# Nanobody mutations at the interface with a heavy-metal-associated domain

The target was a heavy-metal-associated domain-containing protein from Marinilactibacillus, possibly a single domain of it.

Target sequence: MKQQLTIKGMKCEGCVNNVQQNLASISTVEKVSVDLDNQTADVDSLTGITEEEAQEALAATAYQVTAIQ

Starting nanobody, numbered sequentially along the chain: QVQLQESGGGLVQAGGSLRLSCAASGSISSFLLSGWYRQAPGKEREFVAGIDNRDRTYYADSVKGRFTISRDNAKNTVYLQMNSLKPEDTAVYYCAVRRAPYPIRVGGTLEIFYYWGQGTQVTVSS

Backbone model:
């Protein structure tokens, strides 16, 4: 299942790696691709993820999930 | 290094049941997700069922209510109980496990690495 997250607060390439690693720690996530310019993450998962799961994965960070499509 | 051995496949009539087993050479409870995929001839490999390190279970829509995944940590084994089998369930079933994120980058995309078994054939006759 493919979903796009909008993530506020990503400013640099270091942010990209941090977001990728934290989202990939969700057990059903298979691929994470981040677009820094658009402030989005494309997530491919086995069964889909919820906004709550995404926010929990980023809970130790300053980044905020504002939408999931 | 992890080695996975599937068993329990075979030929069964529609409406019947089979139980697949996947024995691991390492501790199965340490994997982030353990589960089953299947591949029918001419089709892509697809997810069937998974159980994570917190015992949460996940199922493809096509098998919900018919298949049950479970894990026995003492035996390092994951099971797939398949009930109400249909001819459409005919495939090679693969056991697979993944660890926490392993940073294999593919063109700026982080992809997850899985360890795979050799597969076991399930054939459902009508």
């Amino acid at each position: 299942m493919k979903q796009q997250l909008t993530i506020k607060g990503m400013k640099c390439e270091g942010c990209v790696n941090n977001v990728q690693q934290n989202l990939a720690s969700i057990s059903t996530v298979e691929k994470v691709s981040v677009d820094l310019d658009n402030q989005t993450a494309d997530v491919d998962s086995l069964t889909g993820i919820t906004e709550e799961e995404a926010q929990e994965a980023l809970a130790a960070t300053a980044y905020q999930v504002t939408a999931i499509q | 290094q992890v080695q996975l051995q599937e068993s329990g496949g075979g030929l069964v009539q529609a409406g019947g049941s089979l139980r697949l087993s996947c024995a691991a050479s390492g501790s199965i409870s340490s994997f982030l997700l353990s589960g089953w995929y299947r591949q029918a001839p001419g089709k892509e490999r697809e997810f069937v069922a998974g159980i994570d390190n917190r015992d949460r279970t996940y199922y493809a829509d096509s098998v919900k209510g018919r298949f049950t995944i479970s894990r026995d940590n003492a035996k390092n084994t994951v099971y797939l109980q398949m009930n109400s089998l249909k001819p459409e369930d005919t495939a090679v079933y693969y056991c697979a496990v993944r660890r926490a994120p392993y940073p294999i980058r593919v063109g700026g995309t982080l992809e997850i690495f899985y360890y795979w078994g050799q597969g076991t054939q399930v054939t459902v006759s009508s």

All structures and binding outcomes below were predicted by computer rather than measured.

## CDR2

N53→D was predicted to leave complex formation essentially unaffected. Neither side chain made a stable contact with the target, so the added charge probably had little to act on. The starting design remained the template, the best design so far and the basis for the next mutant.

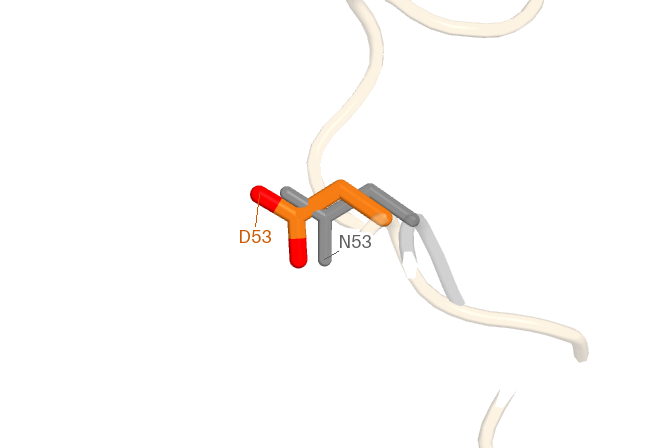
N53→D, with no target residue near enough to draw; close-ups show the old side chain in gray, the new one in orange and target residues in blue. The close-ups each come from a single predicted structure, whose polar contacts are dashed; some don't hold up in repeat predictions, and the text doesn't count them.

Y58→G was a loser for predicted binding and was discarded. The tyrosine had hydrogen-bonded to target S27 and packed against T28, whereas the mutant could not be placed reliably on the target. Glycine offers no side chain for packing and may also have loosened the backbone.

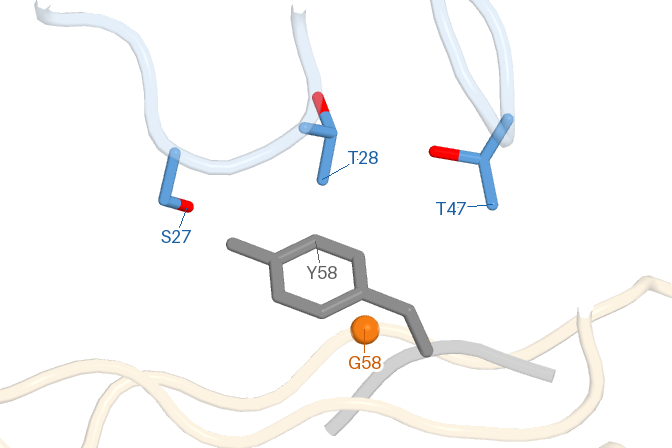
Y58→G with target S27, T28 and T47.

## CDR3 and neighboring CDR2 contacts

After P101→G, R105→T and E111→V, the binder showed a predicted gain in affinity, and this mutant became the template. It gave up the packing of P101 on target A24 and S25 and the hydrogen bonds of R105 to target N17 and Q20. V111 lay against target K31, as the glutamate had. Binder R98 gained a hydrogen bond to the backbone of target I26, perhaps because the loop settled differently, but no single mutation could be credited.

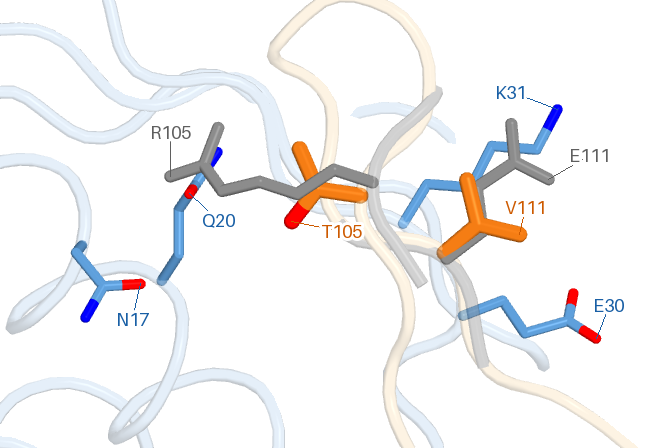
E111→V and R105→T with target N17, Q20, E30 and K31.

In a word, the prediction for R98→D was worse, and it was not kept. The arginine had hydrogen-bonded to the backbone of target A24, I26, S27 and V29, where a helix gives way to a loop. Backbone carbonyls accept hydrogen bonds, which a short, acidic aspartate is ill equipped to donate. That mismatch may explain why no dependable complex emerged.

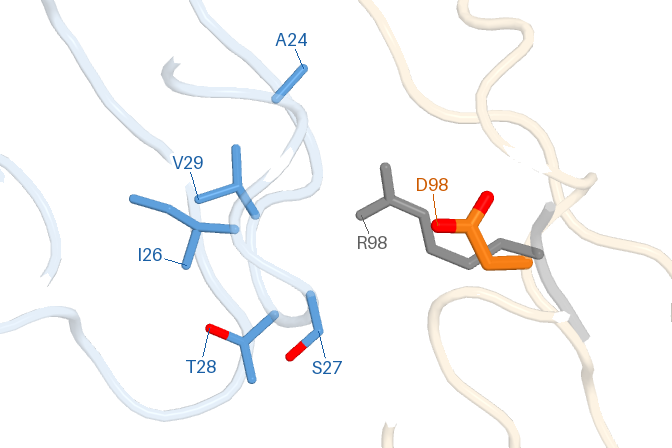
R98→D with target A24, I26, S27, T28 and V29.

D52→Y with G108→H was predicted to disfavor complex formation strongly. In the template, which was retained, D52 hydrogen-bonded to and packed on target S27, and the G108 backbone bonded to target Q20. The mutant had no well-defined binding mode. Either larger side chain could have crowded the interface, and this pair alone could not show which.

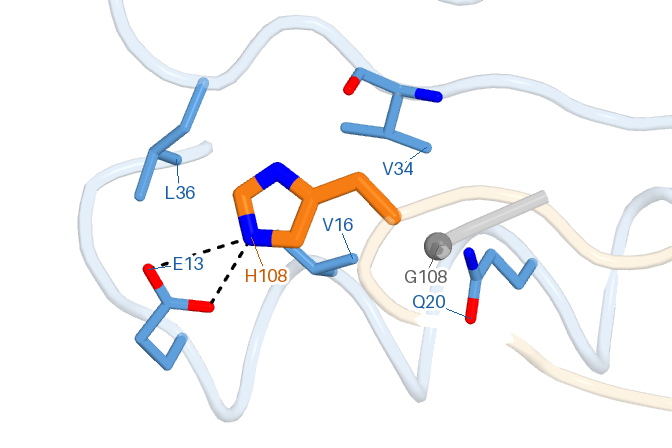
G108→H with target E13, V16, Q20, V34 and L36.

Y58→L was about neutral for predicted binding and was not adopted. Leucine lost the hydrogen bond to target S27 but still packed against T28. Set beside the glycine mutant, this suggested that a side chain covering T28 mattered more than the tyrosine hydroxyl.

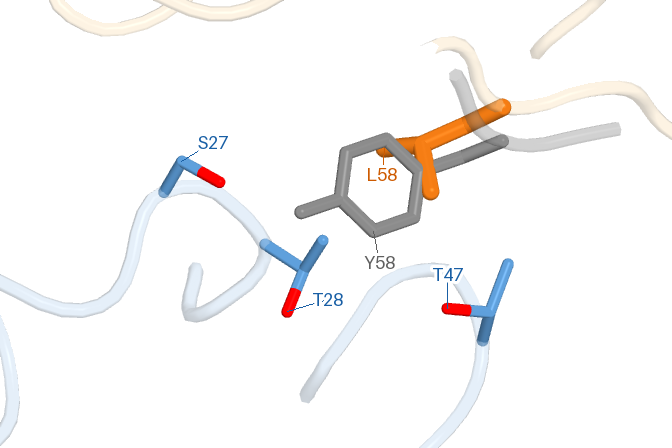
Y58→L with target S27, T28 and T47.

After Y102→E, predicted affinity was roughly at parity with the template, which stayed in place. Neither residue engaged the target consistently, which probably explains why this CDR3 position tolerated an acid in place of an aromatic ring.

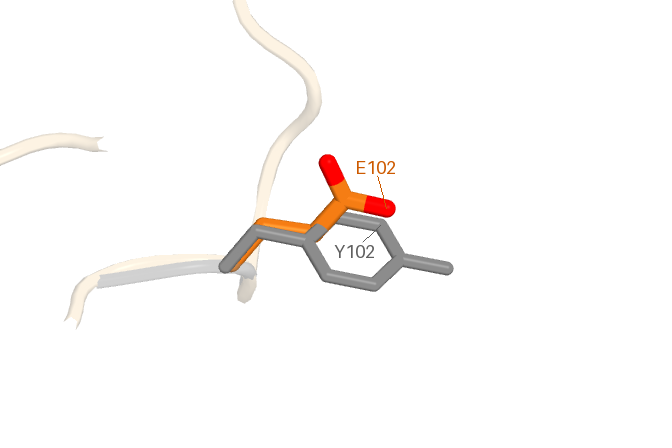
Y102→E, with no target residue near enough to draw.

## Contacts along the target helix, loop and strand

The computed verdict on R98→H, L110→G and V111→I was far worse, and the mutant, which had no credible docked structure, was dropped. Besides the R98 hydrogen bonds, it put at risk the packing of L110 on target Q20, Q21 and A24 and its backbone pairing with target V32. The change at 111, beside target K31, was conservative. Shortening the side chains at 98 and 110 was the likelier cause, although their effects were not separated.

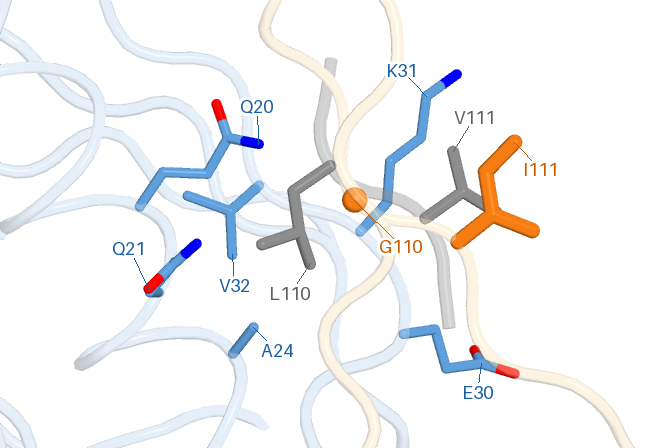
L110→G and V111→I with target Q20, Q21, A24, E30, K31 and V32.

L33→E with Y114→W likely disfavored complex formation by a wide margin and was rejected. Binder L33 had only grazed target S27 and L46, and Y114 had only grazed target E30 and L46. Such light contacts did not explain why the mutant lacked a reliable placement. A charge near L46 or a bulkier ring may have fitted poorly.

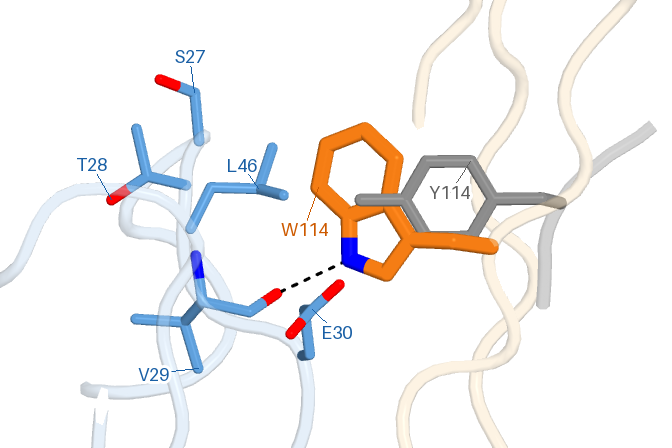
Y114→W with target S27, T28, V29, E30 and L46.

L110→Y was a loser for modelled binding and left the template unchanged. Tyrosine preserved the backbone pairing with target V32 and the packing on Q20 and Q21, but traded packing on A24 for packing on V32. The flat, larger ring probably fitted this spot between helix and strand less well than leucine.

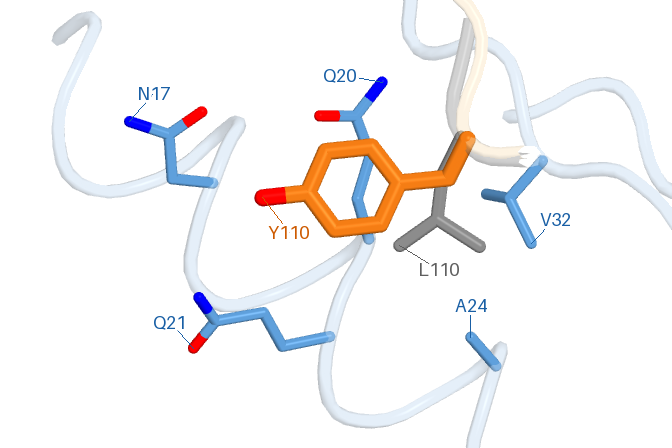
L110→Y with target N17, Q20, Q21, A24 and V32.

After R98→F, the binder showed a large predicted loss in affinity, with no trustworthy bound arrangement, and arginine was retained. A phenyl ring cannot donate hydrogen bonds to the target backbone from A24 to V29. Together with the aspartate result, this pointed to a need for arginine's reach and polar tip rather than bulk alone.

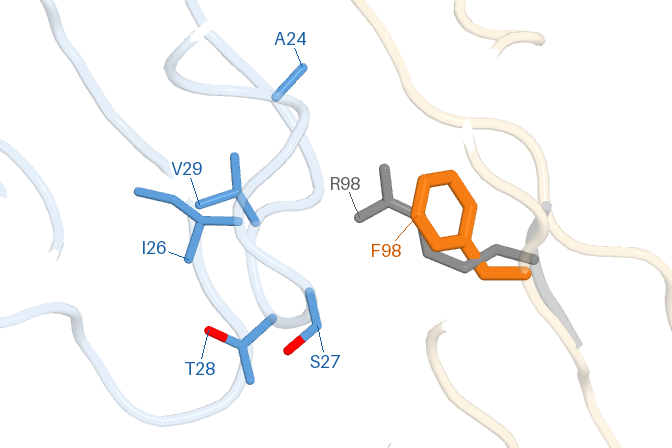
R98→F with target A24, I26, S27, T28 and V29.

D52→S with R98→W came out far worse in the prediction and was also discarded. Both original residues had bonded to target S27, one through the target's backbone, and the mutant gave no convincing complex. Tryptophan's single ring NH was unlikely to replace the arginine network. The other R98 mutants suggested that this loss could suffice, leaving the effect of serine unknown.

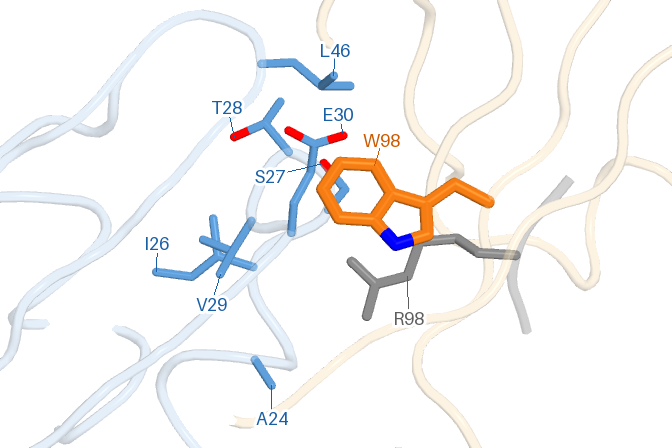
R98→W with target A24, I26, S27, T28, V29, E30 and L46.

## CDR3 and the surrounding loops

G108→H with I112→A was predicted to favor complex formation and became the template. H108 kept the backbone bond to target Q20, hydrogen-bonded to target E13 and the V34 backbone, and packed on V16 and V34. A112 preserved both backbone pairing and packing with target E30, so a large side chain appeared unnecessary there. Binder T109 now packed on target K31 and hydrogen-bonded to S33 instead of packing on it. Neither mutation was isolated, but the tolerance of H108 here cast suspicion on D52→Y in the earlier pair.

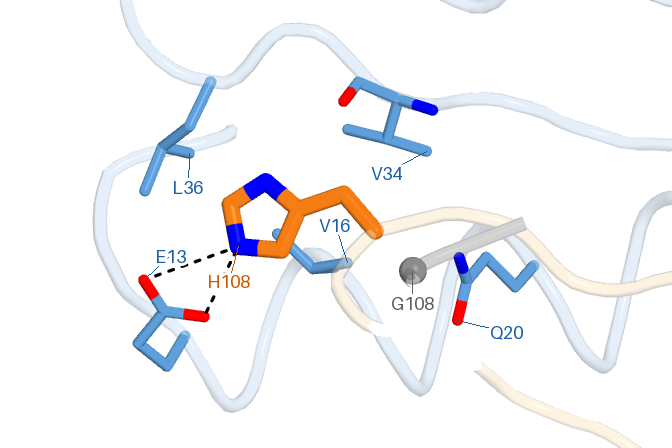
G108→H with target E13, V16, Q20, V34 and L36.

T105→R was a winner for predicted binding and was carried forward. Threonine had only brushed target Q20, whereas the restored arginine hydrogen-bonded to both N17 and Q20, its length presumably letting it reach these helix amides. The earlier triple mutant had therefore probably improved despite losing R105. Binder T109 regained packing on target S33, while H108 lost its contacts with target E13 and V16 and its backbone pairing with V34, suggesting that these were dispensable.

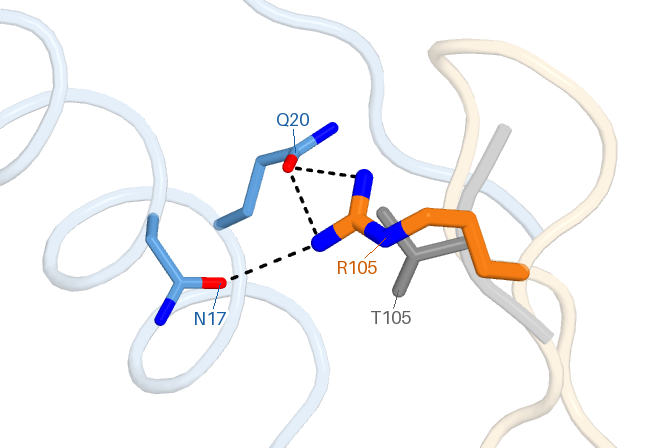
T105→R with target N17 and Q20.

After L32→D, D52→T, Y59→Q and H108→M, the binder showed a predicted loss in affinity, and the template was kept. Binder D32 added a hydrogen bond to the existing packing on target S27, but T52 lost the aspartate's bond and scarcely reached that serine. Q59 remained marginal at target T47, and M108 kept the backbone bond to target Q20.

Elsewhere, binder R56 formed a salt bridge with target E53, and binder A100 and L110 packed on target S25 and A24, respectively. R105 lost its bond to target N17. The lost bonds at 52 and 105 may have outweighed these additions, though no one mutation could be blamed.

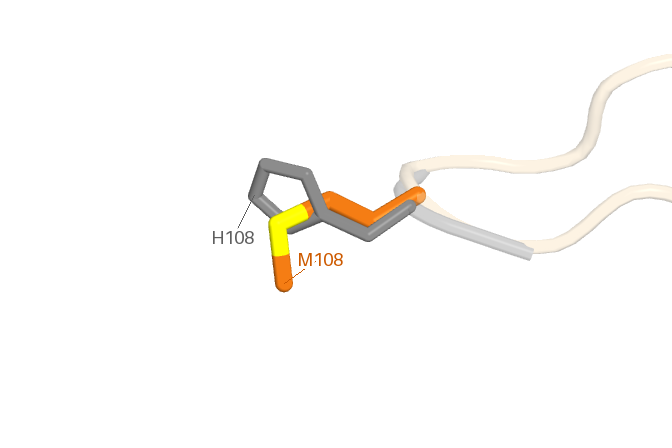
H108→M, with no target residue near enough to draw.

The one-word prediction for P103→V was better, and it entered the template. Proline had lightly touched target Q21, and valine lightly touched both Q21 and A24. Binder R98 also recovered its bond to the target I26 backbone, which had lapsed. With so little direct contact, the benefit may have come from freeing the CDR3 backbone from the proline ring.

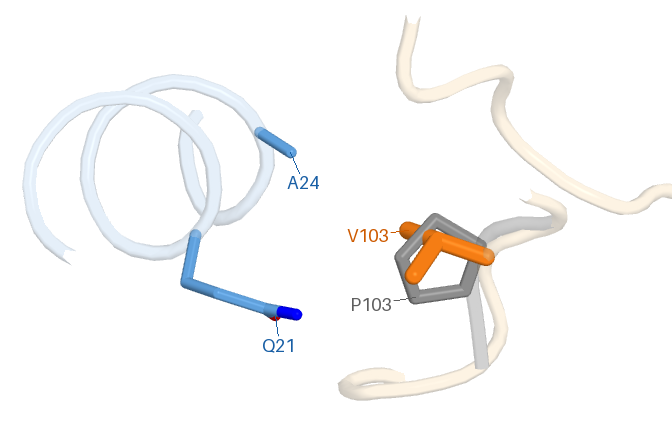
P103→V with target Q21 and A24.

Y58→H, Y102→G, H108→G and V111→E together likely favored complex formation, and the mutant became the template. H58 still packed on target T28, G102 made no stable contact, G108 kept the backbone bond to target Q20, and E111 packed on target K31. Binder T109 lost its packing on target S33, so the contacts did not explain the gain. Charge attraction between E111 and K31 or a more flexible loop may have helped, but neither was tested alone.

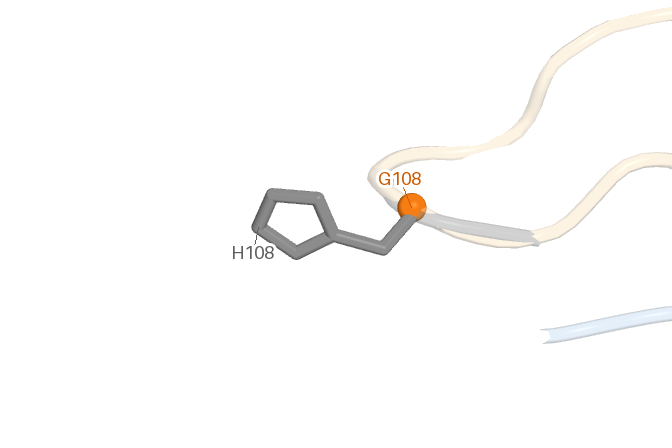
H108→G, with no target residue near enough to draw.

## The resulting interface

This last mutant was the best design, with a confidently modelled interface and far better predicted binding than the start. Its net mutations were Y58→H, P101→G, Y102→G, P103→V and I112→A, since positions 105, 108 and 111 had reverted.

Final sequence: QVQLQESGGGLVQAGGSLRLSCAASGSISSFLLSGWYRQAPGKEREFVAGIDNRDRTHYADSVKGRFTISRDNAKNTVYLQMNSLKPEDTAVYYCAVRRAGGVIRVGGTLEAFYYWGQGTQVTVSS

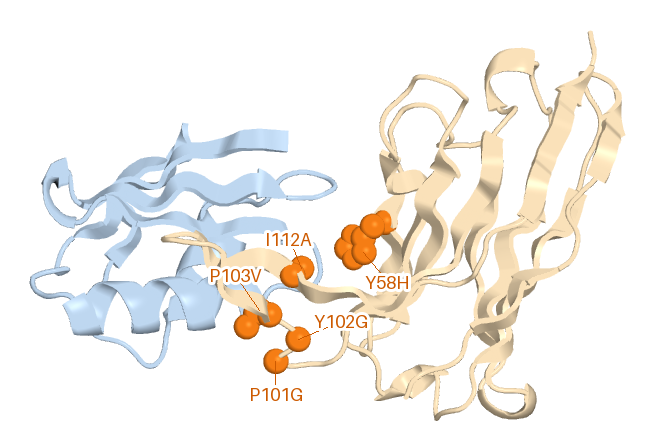
The final complex, with the target in pale blue, the binder in pale orange and side chains that differ from the start as orange spheres.

The predictions favored arginine at binder position 98, bonding to the backbone of target A24, I26, S27 and V29, and another at 105, reaching target N17 and Q20. They preferred leucine at 110 against the target helix, with the backbones of 110 and 112 paired to target V32 and E30. Alanine sufficed at 112, and valine was preferred to proline at 103.

Around the target loop, they favored a packing side chain at 58 over T28 and, less conclusively, aspartate at 52 beside S27. Binder Y37 and F47 against target L46, and Y114 against target E30, completed the core contacts but were never varied alone. Positions 53, 102, 108 and 111 appeared permissive. The predictions argued most clearly against replacing R98, removing the side chain at 58 or placing tyrosine at 110.